A binder to this GTA-gp10 family protein from Sphingomonas faces a mixed chemical problem. The site combines helices bearing small and nonpolar side chains with many arginines, so the binder must cover greasy surface while accommodating nearby charge. Every structure and every effect on binding described here comes from computation, not experiment.

Target sequence: MSTPPKRAPRPRRAVAPRAGRAASPDRGEHEIELAGVTYLLRPSHAAMQTIEIETGHSLLALMRMANGGDLTLEVIGIMLAELIRAGADADDQATRHVSPEKIGELAYEQGLPRIIARLTVLLADAISGGRDAEGNAKAAPTMTSGDAGAA

Starting binder, 92 residues: MPPIPEFLYFLKNNKLTVILNTPDGREKKVSVDLDKDLDEIIEQLFEFIDKYLKDDPEMLRRVIFILAGILTDDGFDSSEVKELFRELEERR

Folding the sequences together gives this model.
Amino acid sequence: MSTPPKRAPRPRRAVAPRAGRAASPDRGEHEIELAGVTYLLRPSHAAMQTIEIETGHSLLALMRMANGGDLTLEVIGIMLAELIRAGADADDQATRHVSPEKIGELAYEQGLPRIIARLTVLLADAISGGRDAEGNAKAAPTMTSGDAGAA
Amino acid sequence: MPPIPEFLYFLKNNKLTVILNTPDGREKKVSVDLDKDLDEIIEQLFEFIDKYLKDDPEMLRRVIFILAGILTDDGFDSSEVKELFRELEERR
Repeated sequence: MSTPPKRAPRPRRAVAPRAGRAASPDRGEHEIELAGVTYLLRPSHAAMQTIEIETGHSLLALMRMANGGDLTLEVIGIMLAELIRAGADADDQATRHVSPEKIGELAYEQGLPRIIARLTVLLADAISGGRDAEGNAKAAPTMTSGDAGAA
Repeated sequence: MPPIPEFLYFLKNNKLTVILNTPDGREKKVSVDLDKDLDEIIEQLFEFIDKYLKDDPEMLRRVIFILAGILTDDGFDSSEVKELFRELEERR
């Protein structure tokens, strides 16, 4: 007698060799595979500022462009390169200096739907300011006079 | 009014949350557990987006594109995801 087959968990693909440490999801970090290598995408404050400067778009505009299907390969390449550079180990000079043009080529070859989806999720985390697992907004920052310990 | 895009997508703790920010500042959301069967996941997602995008089929297709990308990136089979969304679109 056999029981009915259980639904197997969906298999994850084997992870390609990493060019850095594993992503920490609680820091908004993600991973992406390009040309058989898994890169860390680290949305540091500095990386996000550089993305705004180099693309000429605010993060909110980039999120709207992702929703509208308006992200170009040039913009995708800049975003990925800065996120990868920010995630690189300090002694990994190759990863710290990836070119946006080359990364854009690899992203195109990897398949844009998945790349855009990963960037969309990453951007949502960055612009939302820390929603919980249920998607609830955290309380807005309040103006405080600071700690009154300065007697 | 926060300057937030109309749709946001969150993936945390194996839950996919889709949030619609309406122009009047209200939020509508659906949270779907990705441990469910794919057909249940897609039906829940589609019911939500169809409810709010009945009058905007082009935006509906863009949201489906993003959702299919998210599910595929999370390990679901791309052909199956696309087929299930197409089936529901045909039943509108």

Each candidate is made from the reference, the best design so far, and compared with it.

## Candidate 1: positions 3 and 15

Replacing proline 3 with lysine and lysine 15 with valine appears highly detrimental to predicted binding. In the reference, the backbone of loop residue Pro3 hydrogen-bonds to target Arg64, and Lys15, on the second strand, forms a salt bridge with target Glu134. The candidate has no reliable pose, and neither replacement can be blamed individually.

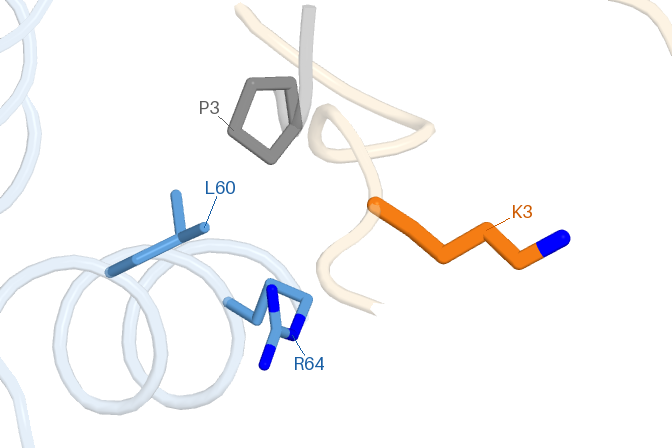
Proline 3 to lysine near target Leu60 and Arg64, with the old side chain gray, the new one orange and target residues blue. Throughout, dashed lines are the polar contacts of just the one model drawn; the text goes by what most predictions agree on, which may be fewer bonds.

## Candidate 2: position 29

It seems that lysine 29 to serine, placed in the reference, is very unfavorable to modelled binding. From the third strand, Lys29 hydrogen-bonds to target Asn136 and the backbone of target Glu134. Serine may be too short to do this, though no dependable pose emerges to check.

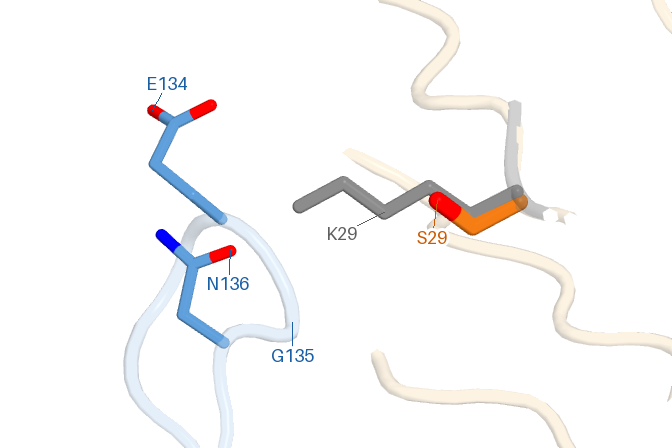
Lysine 29 to serine, laid onto the reference pose, with target Glu134, Gly135 and Asn136.

## Candidate 3: position 9

With tyrosine 9 changed to phenylalanine, the binder is predicted to far outperform the reference. On the first strand, Tyr9 lies against target Met63 and Thr120, while Phe9 keeps only the Thr120 contact. The replacement removes just a hydroxyl, so a plausible reading is that this spot favors a nonpolar ring: burying a hydroxyl without a partner is costly. This candidate becomes the reference.

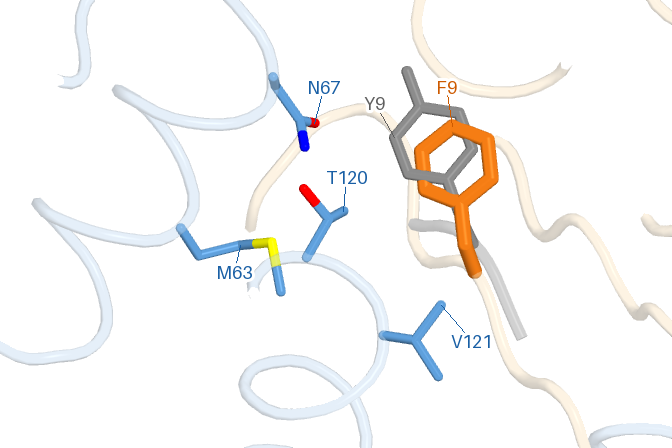
Tyrosine 9 to phenylalanine, with target Met63, Asn67, Thr120 and Val121.

## Candidate 4: positions 6 and 29

Once glutamate 6 to aspartate and lysine 29 to serine are in the sequence, predicted affinity is much lower. Binder residue 6, on the first strand, only grazes target Asn67 in either form, while Ser29 loses the hydrogen bond to target Asn136. New packing of the binder's Pro3 and Pro5 against target Arg64 and Leu60, respectively, does not compensate.

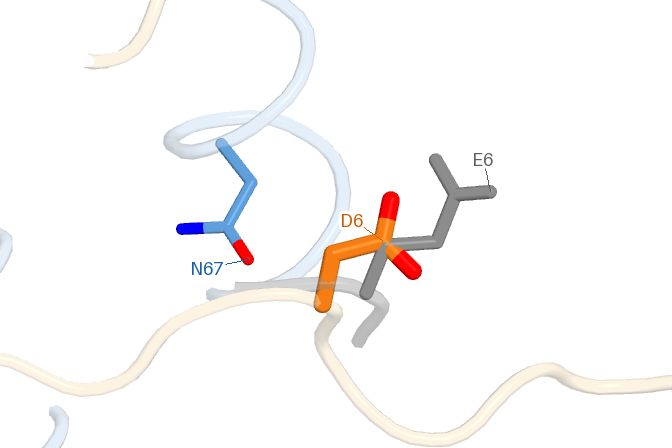
Glutamate 6 to aspartate beside target Asn67.

## Candidate 5: position 29

Lysine 29 to serine alone appears detrimental to computed binding. The bond to target Asn136 disappears, and the binder's Asn14 and Asp74 lose hold of target Arg12. The penalty is smaller than in candidate 4, suggesting that Asp6 adds a cost there.

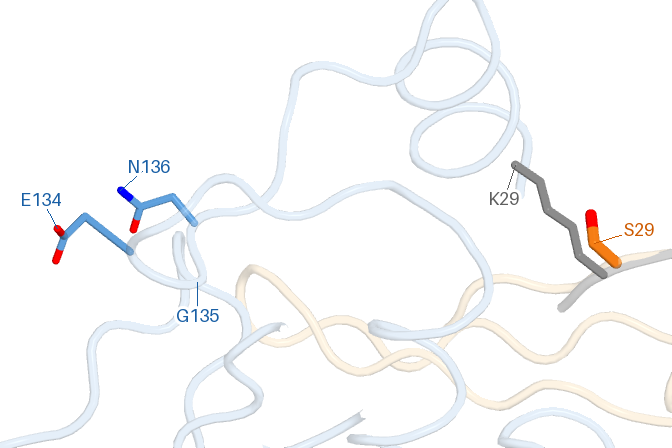
Lysine 29 to serine, with target Glu134, Gly135 and Asn136.

## Candidate 6: position 12

Lysine 12 to arginine seems inconsequential for predicted binding. Both first-strand side chains form a salt bridge with target Asp125 and rest against target Ala133. Arginine adds hydrogen bonds to the target backbone at Arg131 and Asp132, but exposed bonds compete with water and may gain little. The reference keeps Lys12.

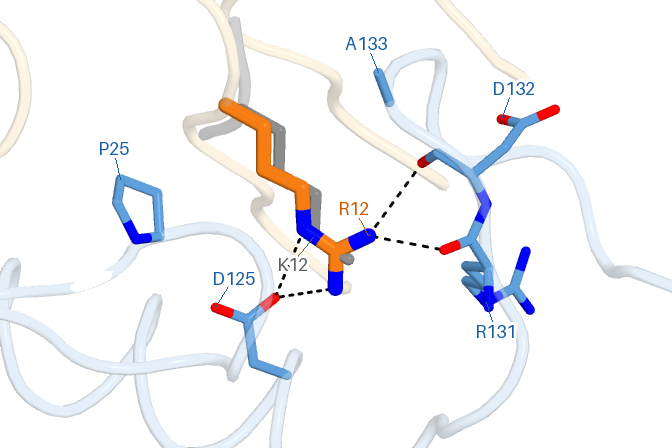
Lysine 12 to arginine, with target Asp125, Arg131, Asp132 and Ala133.

## Candidate 7: position 69

With glycine 69 changed to phenylalanine, the modelled binder falls far short of the reference. Gly69, in the second helix, just brushes target Pro113, Arg114 and Ala117. The candidate finds no convincing pose, probably because a ring cannot fit where the helices approach so closely.

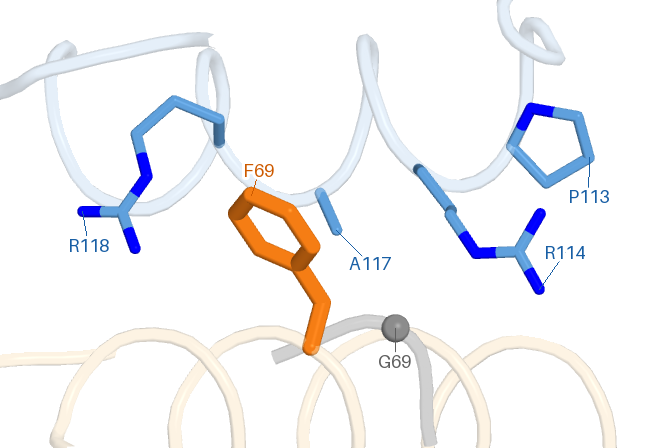
Glycine 69 to phenylalanine, with target Pro113, Arg114, Ala117 and Arg118.

## Candidate 8: positions 27 and 62

Once glutamate 27 to lysine and arginine 62 to glutamine are in place, expected affinity is higher. Lys27, on the third strand, gives up glutamate's salt bridge with target Arg131. In the second helix, Arg62 lies against target Gly68, whereas Gln62 also covers target Gly69 and hydrogen-bonds to the backbone of target Ala66. A neutral amide may suit this exposed backbone.

The pose shifts, bringing the binder's Phe65 onto target Ile116. Its Phe10 leaves target Arg131, and its Lys12 and Lys15 lose their salt bridges. Credit cannot be divided from this comparison, and both replacements pass into the new reference.

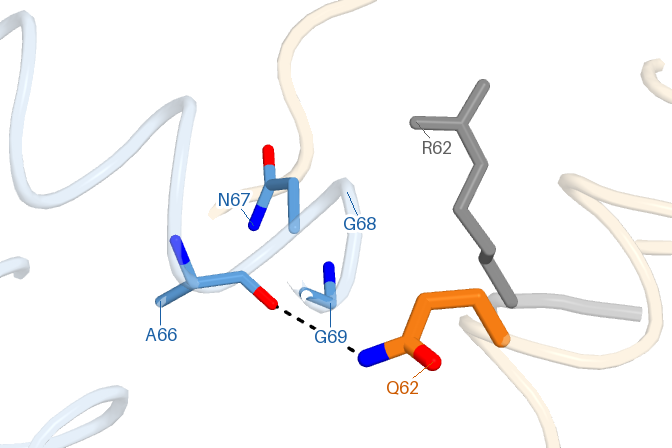
Arginine 62 to glutamine, with target Ala66, Asn67, Gly68 and Gly69.

## Candidate 9: position 66

Isoleucine 66 to asparagine appears detrimental to predicted binding. This second-helix residue trades packing against target Asn67 and Thr120 for a hydrogen bond to the Asn67 backbone. The binder shifts, its Gln62 losing target Ala66 and Gly69 and its Phe65 losing target Ile116. Isoleucine's nonpolar bulk may help seat the helix.

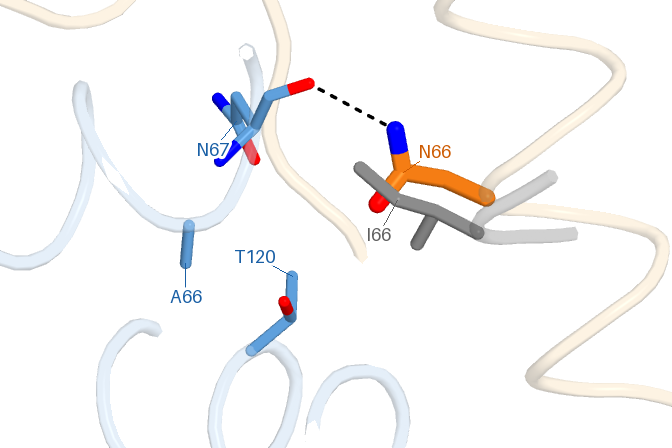
Isoleucine 66 to asparagine, with target Ala66, Asn67 and Thr120.

## Candidate 10: position 29

It seems that lysine 29 to serine, placed in the current reference, is unfavorable to modelled binding. Neither residue touches the target consistently now, although the binder's Phe65 loses target Ile116. Lost hydrogen bonds at position 29 therefore cannot be the whole explanation, and the effect may be indirect.

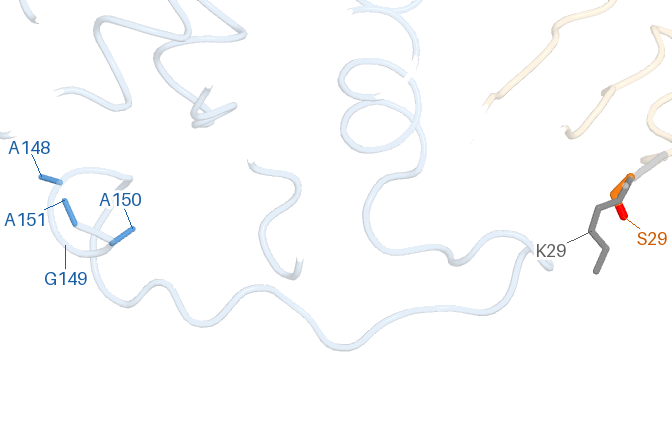
Lysine 29 to serine, with target residues Ala148 through Ala151.

## Candidate 11: position 62

With glutamine 62 changed to threonine, the binder is predicted to do far worse than the reference. Thr62 still meets target Gly68 but misses Gly69 and the Ala66 backbone, and the binder's Ile66 leaves target Asn67. Threonine probably lacks the reach, and a new salt bridge from the binder's Lys12 to target Asp26 does not rescue it.

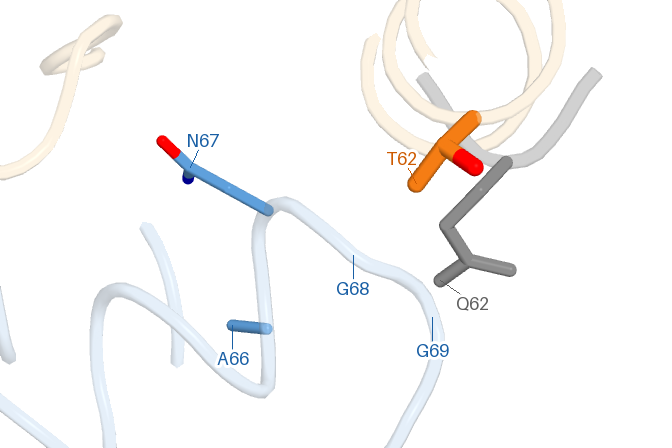
Glutamine 62 to threonine, with target Ala66, Asn67, Gly68 and Gly69.

## Candidate 12: position 5

Once proline 5 to lysine is in the sequence, computed affinity is much lower. Either loop residue only skims target Asn67, so direct contacts do not explain the drop. The pose moves, perhaps because proline stiffens the approach to the binder's first strand.

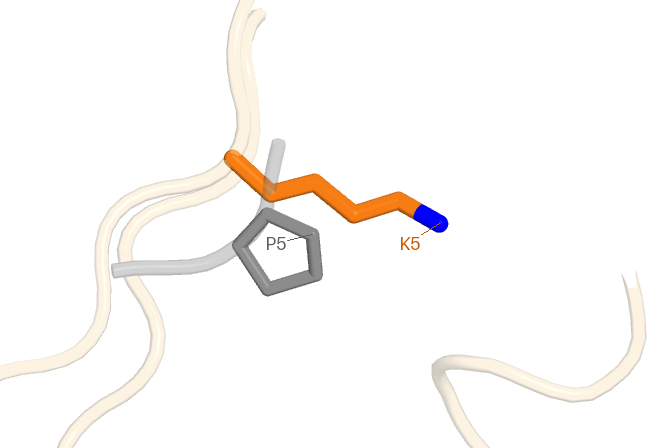
Proline 5 to lysine, with no target residue close enough to draw.

## Candidate 13: positions 27 and 29

Lysine 27 to glutamate with lysine 29 to serine appears detrimental to predicted binding. Neither position holds a lasting target contact before or after, leaving the cause unclear. Ser29 alone already carries a penalty, so this says little about Glu27.

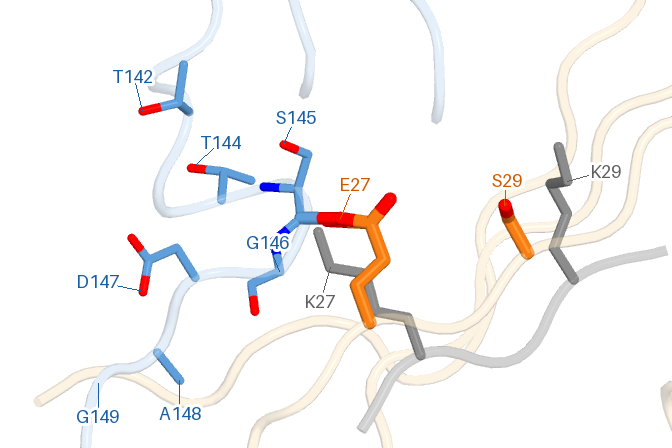
Lysine 27 to glutamate and lysine 29 to serine, with target Thr142 and Thr144 through Gly149.

## Candidate 14: positions 74 and 77

It seems that aspartate 74 to tyrosine with aspartate 77 to asparagine is strongly unfavorable to modelled binding. These positions, in the second helix and the following loop, have no persistent target contact in either design, yet the pose changes. Removing negative charge may matter against an arginine-rich target, but the replacements cannot be separated.

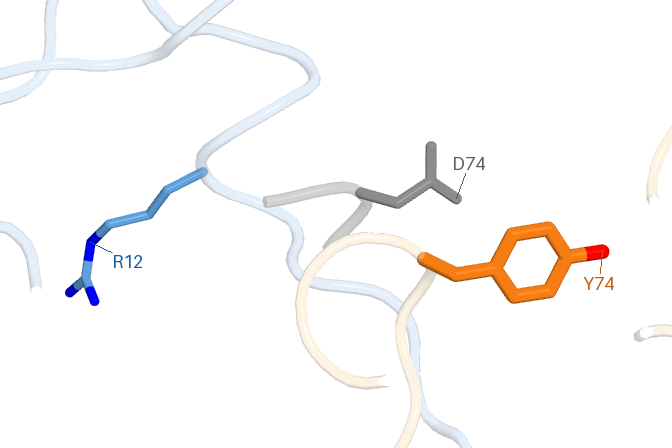
Aspartate 74 to tyrosine near target Arg12.

## Candidate 15: positions 27 and 66

With lysine 27 changed to glutamine and isoleucine 66 to methionine, the binder is expected to underperform the reference badly. Lys27 has no stable contact to lose, whereas Ile66 fits against target Asn67 and Thr120. Flexible methionine might fill that space poorly, but with paired replacements and no trustworthy pose, this is a guess.

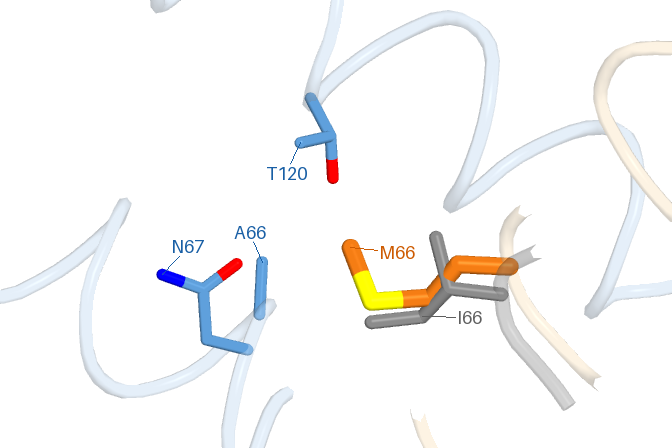
Isoleucine 66 to methionine, with target Ala66, Asn67 and Thr120.

## Candidate 16: position 27

Once lysine 27 to glutamate is in the sequence alone, predicted affinity is lower. This happens even though Glu27 restores the salt bridge with target Arg131, and the binder's Phe10 and Lys12 also settle against that arginine. Lys27 thus seems to contribute to the gain in candidate 8, for reasons its contacts do not reveal.

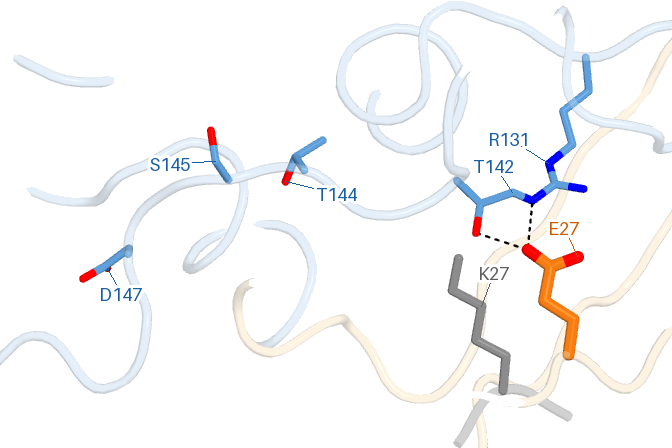
Lysine 27 to glutamate, with target Arg131, Thr142, Thr144, Ser145 and Asp147.

## Candidate 17: position 9

Phenylalanine 9 to aspartate appears severely detrimental to computed binding. The ring that lies against target Thr120 gives way to a short, charged group, and no credible pose results. Together with the tyrosine comparison, this suggests that the position disfavors polar groups.

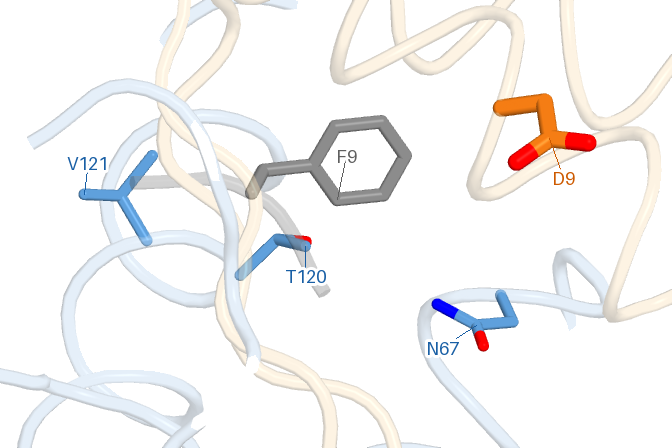
Phenylalanine 9 to aspartate, laid onto the reference pose, with target Asn67, Thr120 and Val121.

## Candidate 18: positions 10 and 83

It seems that phenylalanine 10 to tyrosine with glutamate 83 to serine is very unfavorable to predicted binding. On the first strand, Tyr10 keeps the packing against target Ala124 and Ser128 and adds a hydrogen bond to Ser128. Position 83, in the third helix, makes no regular target contact either way. The pose shifts, and the contacts do not show which replacement is responsible.

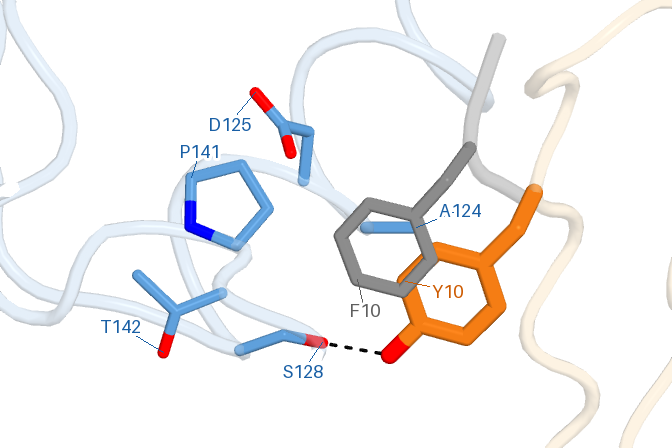
Phenylalanine 10 to tyrosine, with target Ala124, Asp125 and Ser128.

## What the target favors

The best design is candidate 8, carrying tyrosine 9 to phenylalanine, glutamate 27 to lysine and arginine 62 to glutamine. It is predicted to bind far better than the starting binder, with a confidently modelled interface.

Final sequence: MPPIPEFLFFLKNNKLTVILNTPDGRKKKVSVDLDKDLDEIIEQLFEFIDKYLKDDPEMLRQVIFILAGILTDDGFDSSEVKELFRELEERR

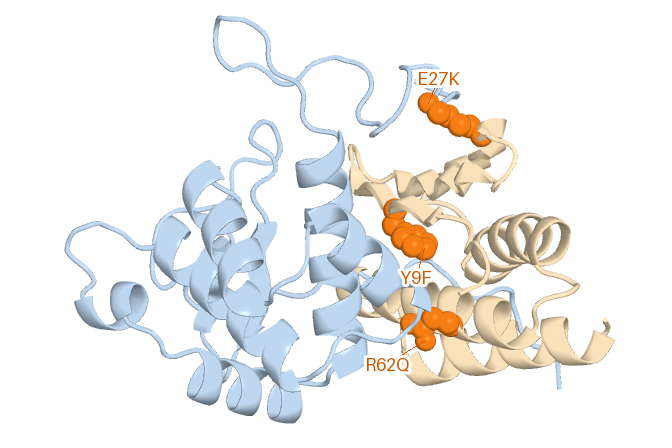
The final complex, with the target pale blue, the binder pale orange and side chains that differ from the start as orange spheres.

The predictions favor a nonpolar center built from the binder's first strand and second helix. On the strand, Leu8, Phe9, Phe10 and Leu11 cover target Met63, Thr120, Val121, Ala124 and Ser128, while the Phe7 backbone bonds to target Asn67. The clearest preference is for a ring without a hydroxyl at position 9. On the helix, Phe65, Ile66 and Ile70 meet target Asn67 and the stretch from Pro113 to Val121. Glycine suits position 69, and glutamine at 62 reaches the target's Ala66 backbone.

Around this center, binder acids pair with target arginines: Glu6 with Arg64, Asp73 with Arg114 and Arg118, and Glu80 with Arg7. The predictions also favor keeping the binder's Pro5, Lys27 and Lys29, despite their scant direct contact. They argue against polar side chains at binder positions 9 and 66, a bulky ring at 69 and threonine at 62, and against adding a hydrogen bond or salt bridge at the expense of central packing.